# Substitutions in a nanobody against a Taeniidae thioredoxin domain-containing protein

Target, a thioredoxin domain-containing protein from Taeniidae: MSKYEGSVQELDPHRLGQIEKQSRYSKTTHVILFYAAWCGHCEDLMSTFNEAAKVLSAKYSDIAFGKIDASKYKQELVHHDIKGYPTLMTLVDGNYKKFSGKRTLENISDFVGNSMSK

Starting nanobody: QVQLQESGGGLVQAGGSLRLSCAASGRTFSIEAMGWFRQAPGKEREFVAAVRWSDGKTYNADSVKGRFTISRDNAKNTVSLQMNSLKPEDTAVYYCAALVYNGVTGLFYDYWGQGTQVTVSS

In silico complex, binder last:
């Protein structure tokens, strides 16, 4: 299952850095999944994440979804405090917030909505 | 906490074979997958092969399909990588890795060995 689906952008450390620099000057909320591509157990979360991207992008105009293989880029992501997989974060006005709880569409949608509304 | 110990690396002529082994110790009851990655000088670490613990399904990178076989010891937390038809481009440090599920955090954690050198001479 290697195909990128929906509006979720596959990121590398360079592109993530650009997003982080721009976040302080943009209204866009970035929702970023830090995952491990070699783990077959991540397939269900990836499906849920892709669905959240579709639903929330239809609901909000200032939102973008991305994912990055944090096991591949572990050295480049040492400052992101990725302790395990998957780790889901929002980036709003230059600030990361980390999702916690059951990884359901409802809980992810609530987390993103709360991150956007402040 | 999981510790991984690789063995079996070395020097081999092109066309030859090697068998790598990796033993997991510590809190191994929650291992979900084990596998091998490799890194050649100046290149990014790349996936080689993995085996899923729940059903034994194996995964191989396209570059090694038909040449490398990963296997799991049913009674032990040990994986082996049989490497046949070796090529100079297979030269790299091979790292054993494990994904471990933590039921308290709900996350998967990766653990890595120290690596073993494989050198394939022409």
């Amino acid at each position: 299952m290697s195909k990128y689906e929906g509006s979720v952008q596959e990121l590398d450390p360079h592109r993530l850095g650009q997003i982080e620099k721009q976040s302080r000057y943009s209204k866009t909320t970035h929702v970023i999944l830090f995952y491990a591509a070699w783990c077959g157990h991540c397939e269900d979360l990836m499906s849920t994440f892709n669905e959240a991207a579709k639903v929330l992008s239809a609901k909000y105009s200032d939102i973008a979804f991305g994912k990055i293989d944090a096991s591949k880029y572990k050295q480049e992501l040492v400052h992101h405090d990725i302790k395990g997989y998957p780790t889901l974060m929002t980036l709003v006005d230059g600030n990361y917030k980390k999702f916690s709880g059951k990884r359901t569409l409802e809980n992810i949608s609530d987390f993103v909505g709360n991150s956007m509304s402040k | 906490q999981v510790q991984l110990q690789e063995s079996g690396g070395g020097l081999v002529q092109a066309g030859g074979s090697l068998r790598l082994s990796c033993a997991a110790s510590g809190r191994t009851f929650s291992i979900e997958a084990m596998g091998w990655f490799r890194q050649a000088p100046g290149k990014e670490r790349e996936f080689v092969a993995a085996v899923r613990w729940s059903d034994g399904k194996t995964y191989n990178a396209d570059s090694v399909k038909g040449r490398f076989t990963i296997s799991r010891d049913n009674a032990k937390n040990t994986v082996s990588l049989q490497m046949n038809s070796l090529k100079p481009e297979d030269t790299a440090v091979y790292y054993c890795a494990a994904l471990v599920y933590n039921g308290v955090t709900g996350l998967f954690y990766d653990y890595w060995g120290q690596g073993t050198q494989v050198t394939v001479s022409s």

The site comprises the target's W38-C39-G40-H41 segment, where a loop enters a helix, and its K83-G84-Y85-P86 loop. The nanobody's F37, F47, A97 and L99 gather around target W38. CDR3 residues 107 to 109 lie along the second loop, flanked by G106 at target R103 and D110 at target K74.

Residues are the nanobody's unless marked as the target's, and numbering is sequential, without an antibody scheme. Every structure and binding outcome here is a computer prediction, and none is measured.

1. G106W+L107K+Y109E is expected to be a much weaker binder than the starting nanobody, which remains the incumbent. Originally L107 and Y109 rest against the loop around target G84; the variant cannot be placed reliably. Charging both residues may spoil that packing, though the bulky tryptophan could also be responsible.

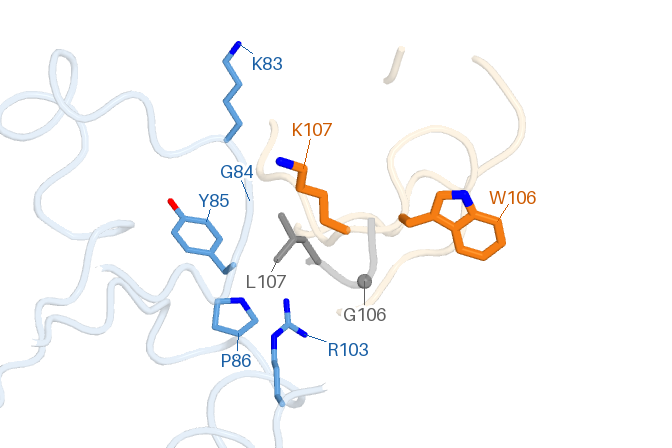
L107K and G106W beside target G84, P86 and R103, with old side chains gray, new ones orange and target residues blue. Here and below, any dashes link polar atoms that lie close in one sampled model; the text counts only contacts that most of the models share.

2. R52Y+F108L should bind about as well as the incumbent and is not kept. Y52 donates a hydrogen bond to the backbone of target W38, where arginine has no regular partner. L108 touches target C39 instead of H41 and retains the backbone hydrogen bond with target Y85, suggesting that the aromatic ring is dispensable.

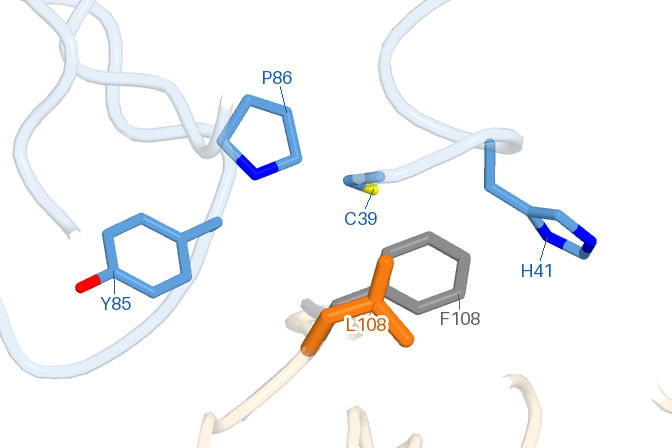
F108L near target C39, H41 and Y85.

3. L99T is predicted to give a much weaker binder and is dropped. Leucine lies against target W38 and C39, whereas threonine yields no dependable complex. The shorter, more polar side chain probably leaves this hydrophobic patch poorly covered.

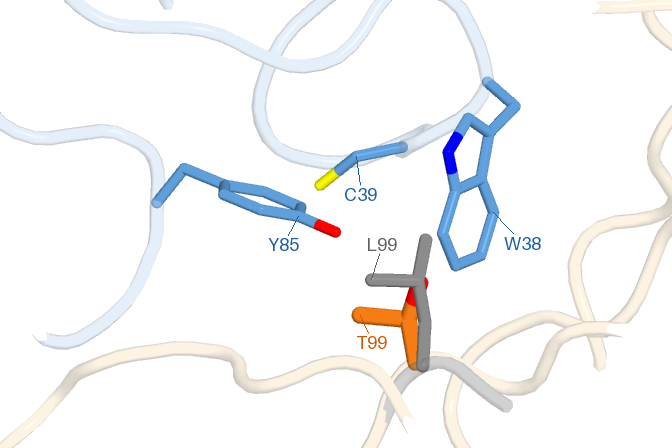
L99T beside target W38, C39 and Y85.

4. With L107V+F108L, a weaker binder is expected, so the incumbent stands. The fit along target G84 to P86 becomes uncertain. Since design 2 tolerates F108L, albeit alongside R52Y, suspicion falls on valine, which branches closer to the backbone and lacks leucine's reach.

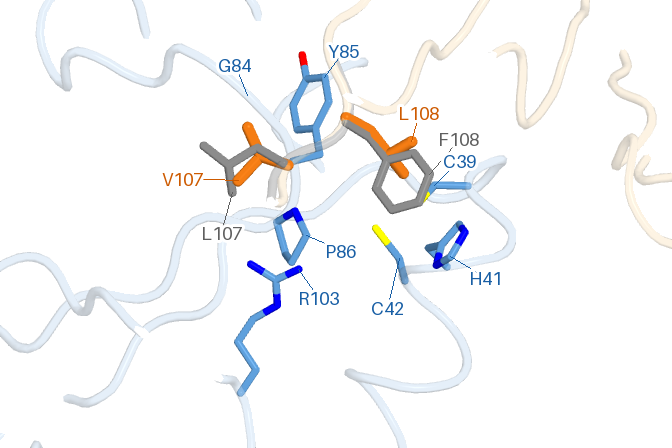
L107V and F108L amid target H41, G84, Y85 and P86.

5. D110E is expected to be a stronger binder and becomes the incumbent. Glutamate preserves aspartate's salt bridge to target K74 and its hydrogen bond and packing with target Y85. It adds hydrogen bonds to target W38 and S71 and leans on that tryptophan. The extra methylene apparently lets the same charge reach more partners.

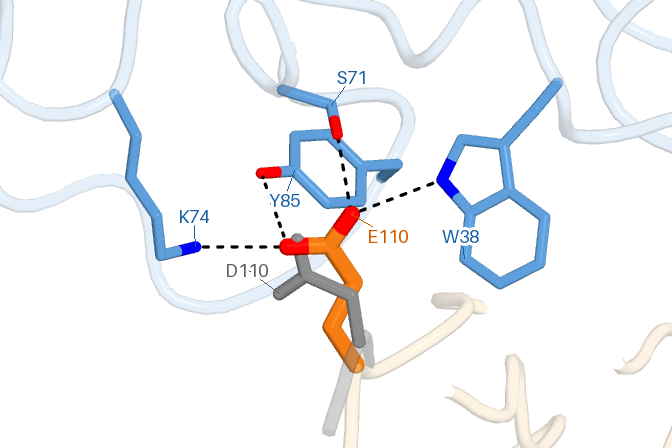
D110E among target W38, S71, K74 and Y85.

6. M34V+L99E comes out as a much weaker predicted binder and is discarded. M34 only grazes target W38, while L99 sits against it, and the variant has no trustworthy placement. A carboxylate in that hydrophobic patch is the likelier culprit, consistent with design 3.

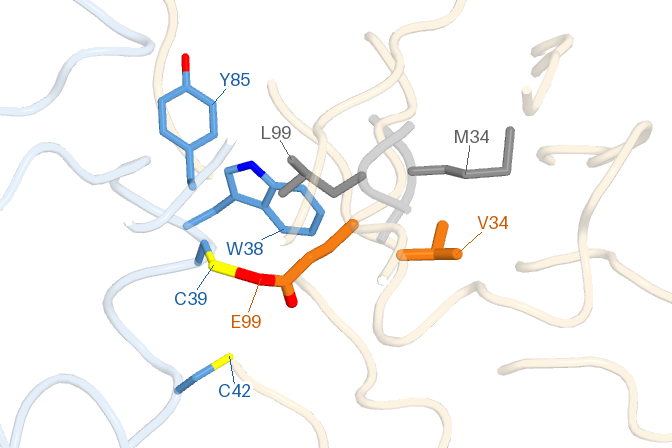
M34V and L99E near target W38, C39 and Y85.

7. G106K+E110M is expected to bind much more weakly, leaving the incumbent in place. No clear binding geometry emerges. Methionine cannot reproduce glutamate's polar network, and lysine brings positive charge near target R103, so either could contribute.

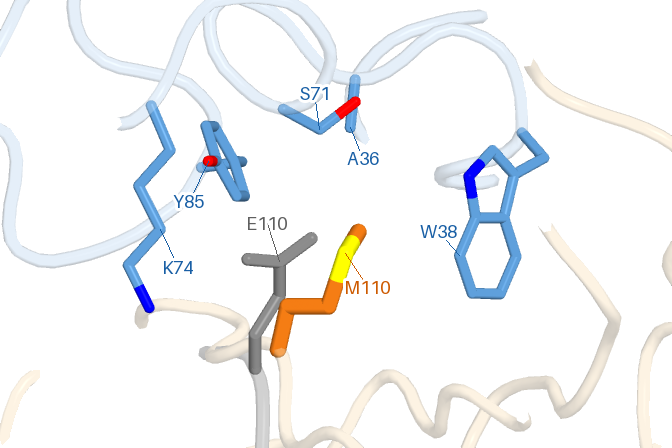
E110M beside target W38, S71, K74 and Y85.

8. Y101V makes for a weaker predicted binder and is set aside. Neither residue contacts the target consistently, and E32 gains a hydrogen bond to the backbone of target H41. The contacts do not explain the loss.

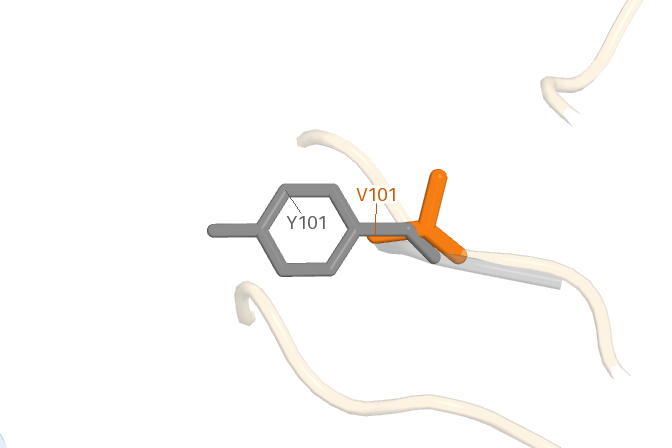
Y101V, with no target residue close enough to draw.

9. For L107R+F108W, the expectation is a much weaker binder, and neither substitution stays. The incumbent's L107 covers target G84 to P86, and F108 meets target C39 and H41. The variant finds no convincing arrangement, perhaps through crowding or repulsion from target R103.

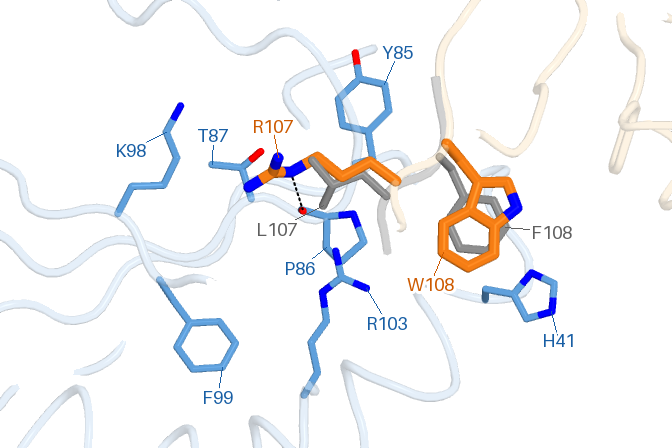
L107R and F108W near target H41, Y85, P86 and R103.

10. R52N+L107D is expected to be a weaker binder and is not adopted. In the incumbent, R52 forms a salt bridge with target E43; asparagine merely brushes target G40. D107 trades leucine's loop packing for a salt bridge to target R103. E32 and E44 gain contacts, but target W38 loses its packing with A97 and its hydrogen bond with E110. The gains seemingly fail to repay the losses.

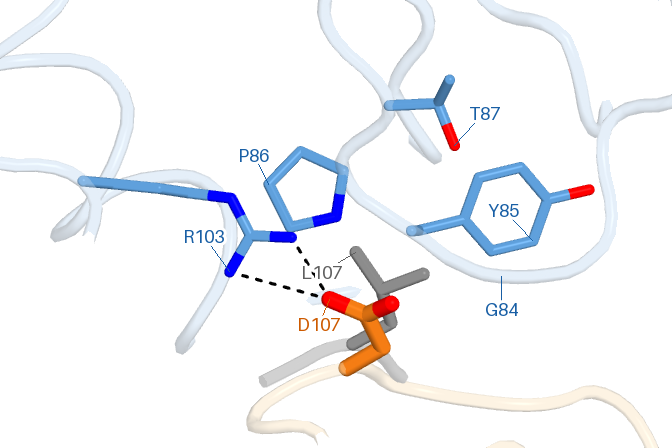
L107D beside target G84, Y85, P86 and R103.

11. E32D+G106D yields a stronger predicted binder, and both join D110E in the incumbent. E32 engages only target H41, whereas D32 nestles against target C39, G40 and H41, bonding to the backbone of the latter two. Aspartate suits such a helix start, where backbone amides are exposed. D106 keeps the backbone hydrogen bond to target R103. Elsewhere, R52 pairs with target D44, and K57 and Y59 engage target E43, while residues 107 to 109 shed some packing. The two substitutions' contributions cannot be separated.

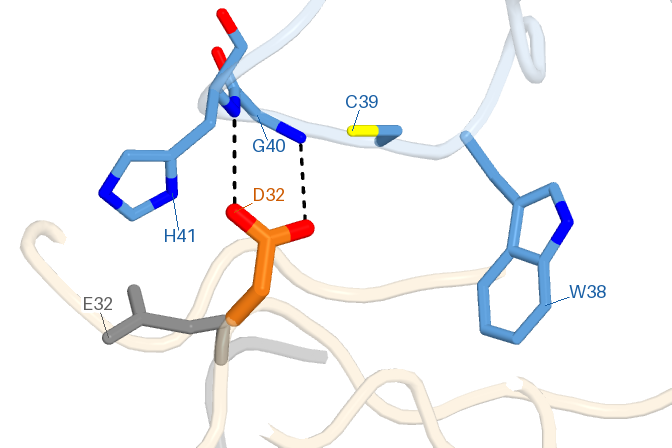
E32D at target C39, G40 and H41.

12. Y59F is expected to be a much weaker binder, so tyrosine stays. Removing the hydroxyl eliminates the hydrogen bond to target E43, and the salt bridges from R52 and K57 to target D44 and E43 also disappear. That hydroxyl plausibly organizes CDR2 against this acidic patch.

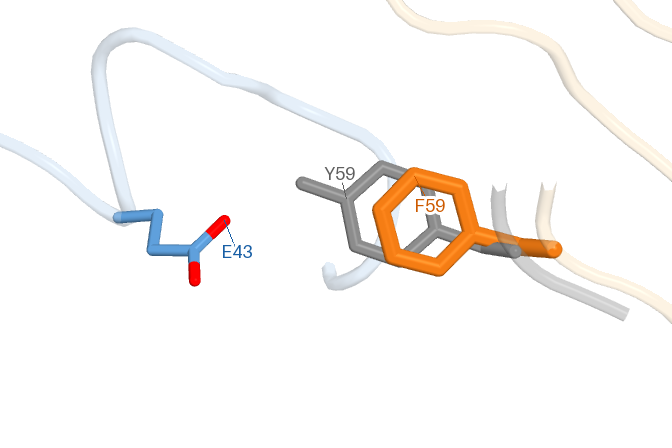
Y59F opposite target E43.

13. A much weaker binder is predicted for D32N+A97N+A98F, which is rejected. Its position on the target is unresolved. N32 removes the charge at the helix start, and larger residues replace two alanines near target W38; any of these could do the damage.

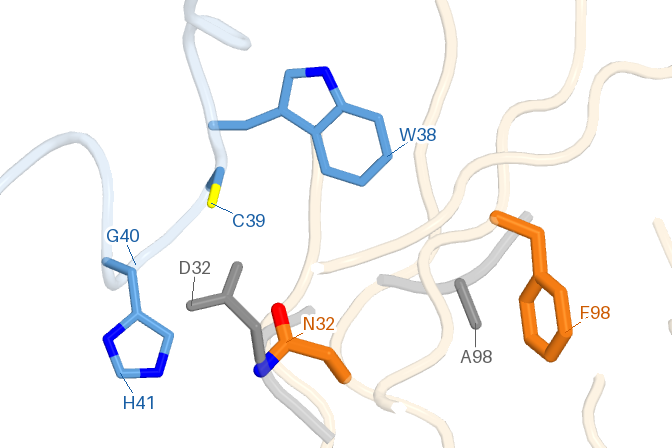
D32N and A98F near target W38, G40 and H41.

14. L107Y+E110Y is expected to bind much more weakly, and the incumbent holds. L107 starts against target G84, and E110 bonds to target S71, K74 and Y85. The variant gives no reliable structure, but losing the salt bridge while accommodating two rings is a plausible cost.

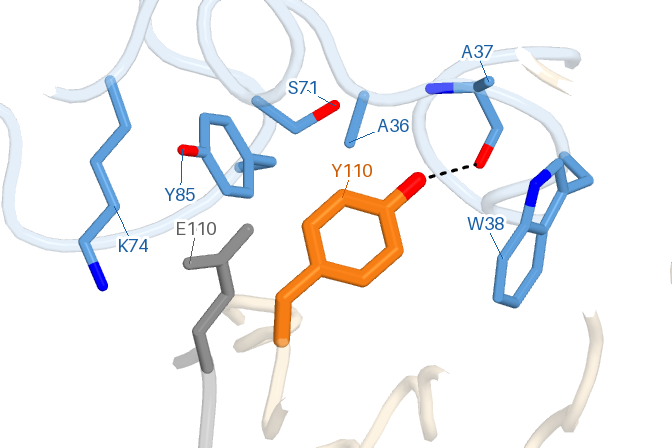
E110Y among target W38, S71, K74 and Y85.

15. Y101V+G103A+F108A is expected to be a stronger binder and takes over as incumbent. A108 gives up contact with target H41 but keeps the backbone bond with target Y85. V101 now touches that histidine, D106 hydrogen-bonds to it, and L107 regains target Y85 and P86. A103 has no lasting contact, and D32 and E110 lose some packing. Y101V alone is unfavorable in design 8, so removing the F108 ring may make room for valine, although G103A and the intervening substitutions could also matter.

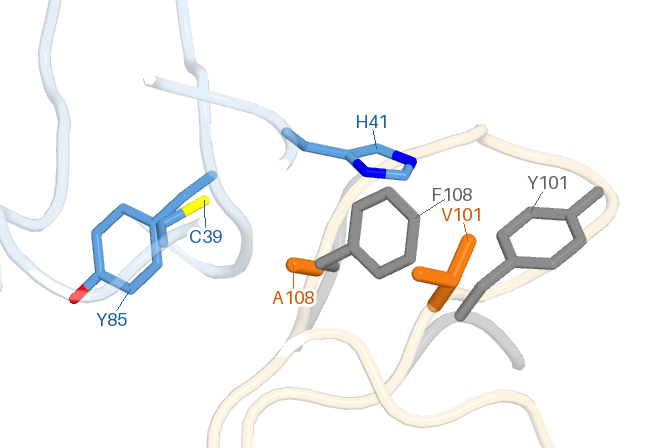
F108A and Y101V around target C39, H41 and Y85.

16. L99Y gives a much weaker predicted binder and is not retained. Tyrosine keeps leucine's contacts with target W38, C39 and Y85 and adds target A36, but E110 loses its hydrogen bond and packing with target Y85. The larger ring appears to gain contact at its neighbor's expense.

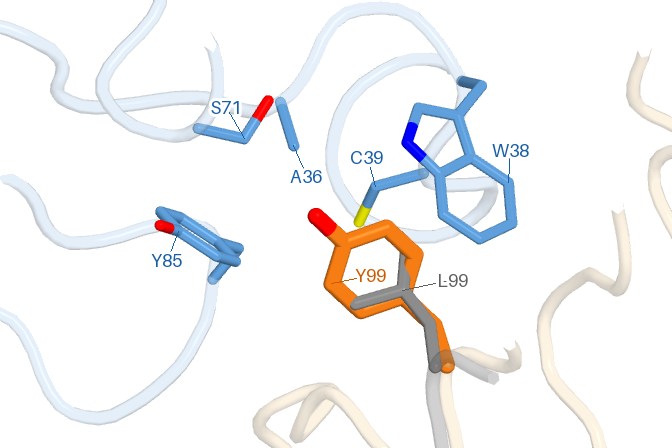
L99Y against target A36, W38, C39 and Y85.

The best overall is design 15, carrying E32D+Y101V+G103A+G106D+F108A+D110E. Its interface is confidently modelled, and it is expected to be a much stronger binder than the starting nanobody.

Final sequence: QVQLQESGGGLVQAGGSLRLSCAASGRTFSIDAMGWFRQAPGKEREFVAAVRWSDGKTYNADSVKGRFTISRDNAKNTVSLQMNSLKPEDTAVYYCAALVVNAVTDLAYEYWGQGTQVTVSS

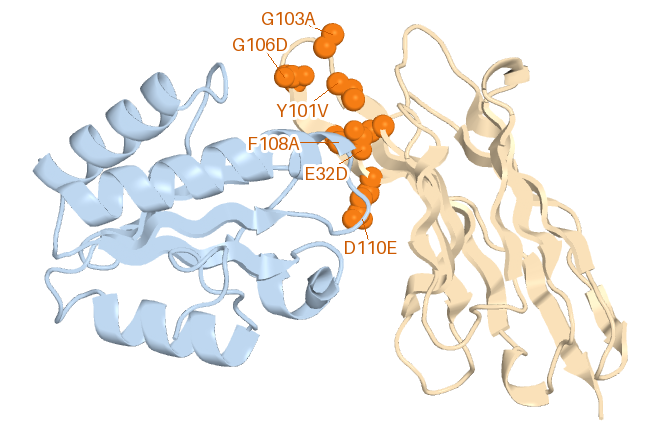
The final complex, with the target pale blue, the nanobody pale orange and side chains that differ from the start as orange spheres.

The predictions favor a closely fitted hydrophobic center, with A33, F37, A50, A97 and L99 around target W38, and L107 and Y109 along target K83 to P86. Leucine suits position 99, where smaller polar and larger aromatic replacements both fare badly. Every design replacing L107 also loses ground, though always with other substitutions present. Position 108 bonds through its backbone and can be small, at least with V101 covering target H41.

Around that center, they favor well-matched polar groups: aspartate at 32 for the helix start, aspartate at 106 for target H41 and R103, and glutamate at 110 for target S71, K74 and Y85. R52, K57 and the Y59 hydroxyl serve target E43. They argue against removing that hydroxyl and, less directly, against charge at 99 or 107, large side chains at 106, and losing the carboxylate at 110.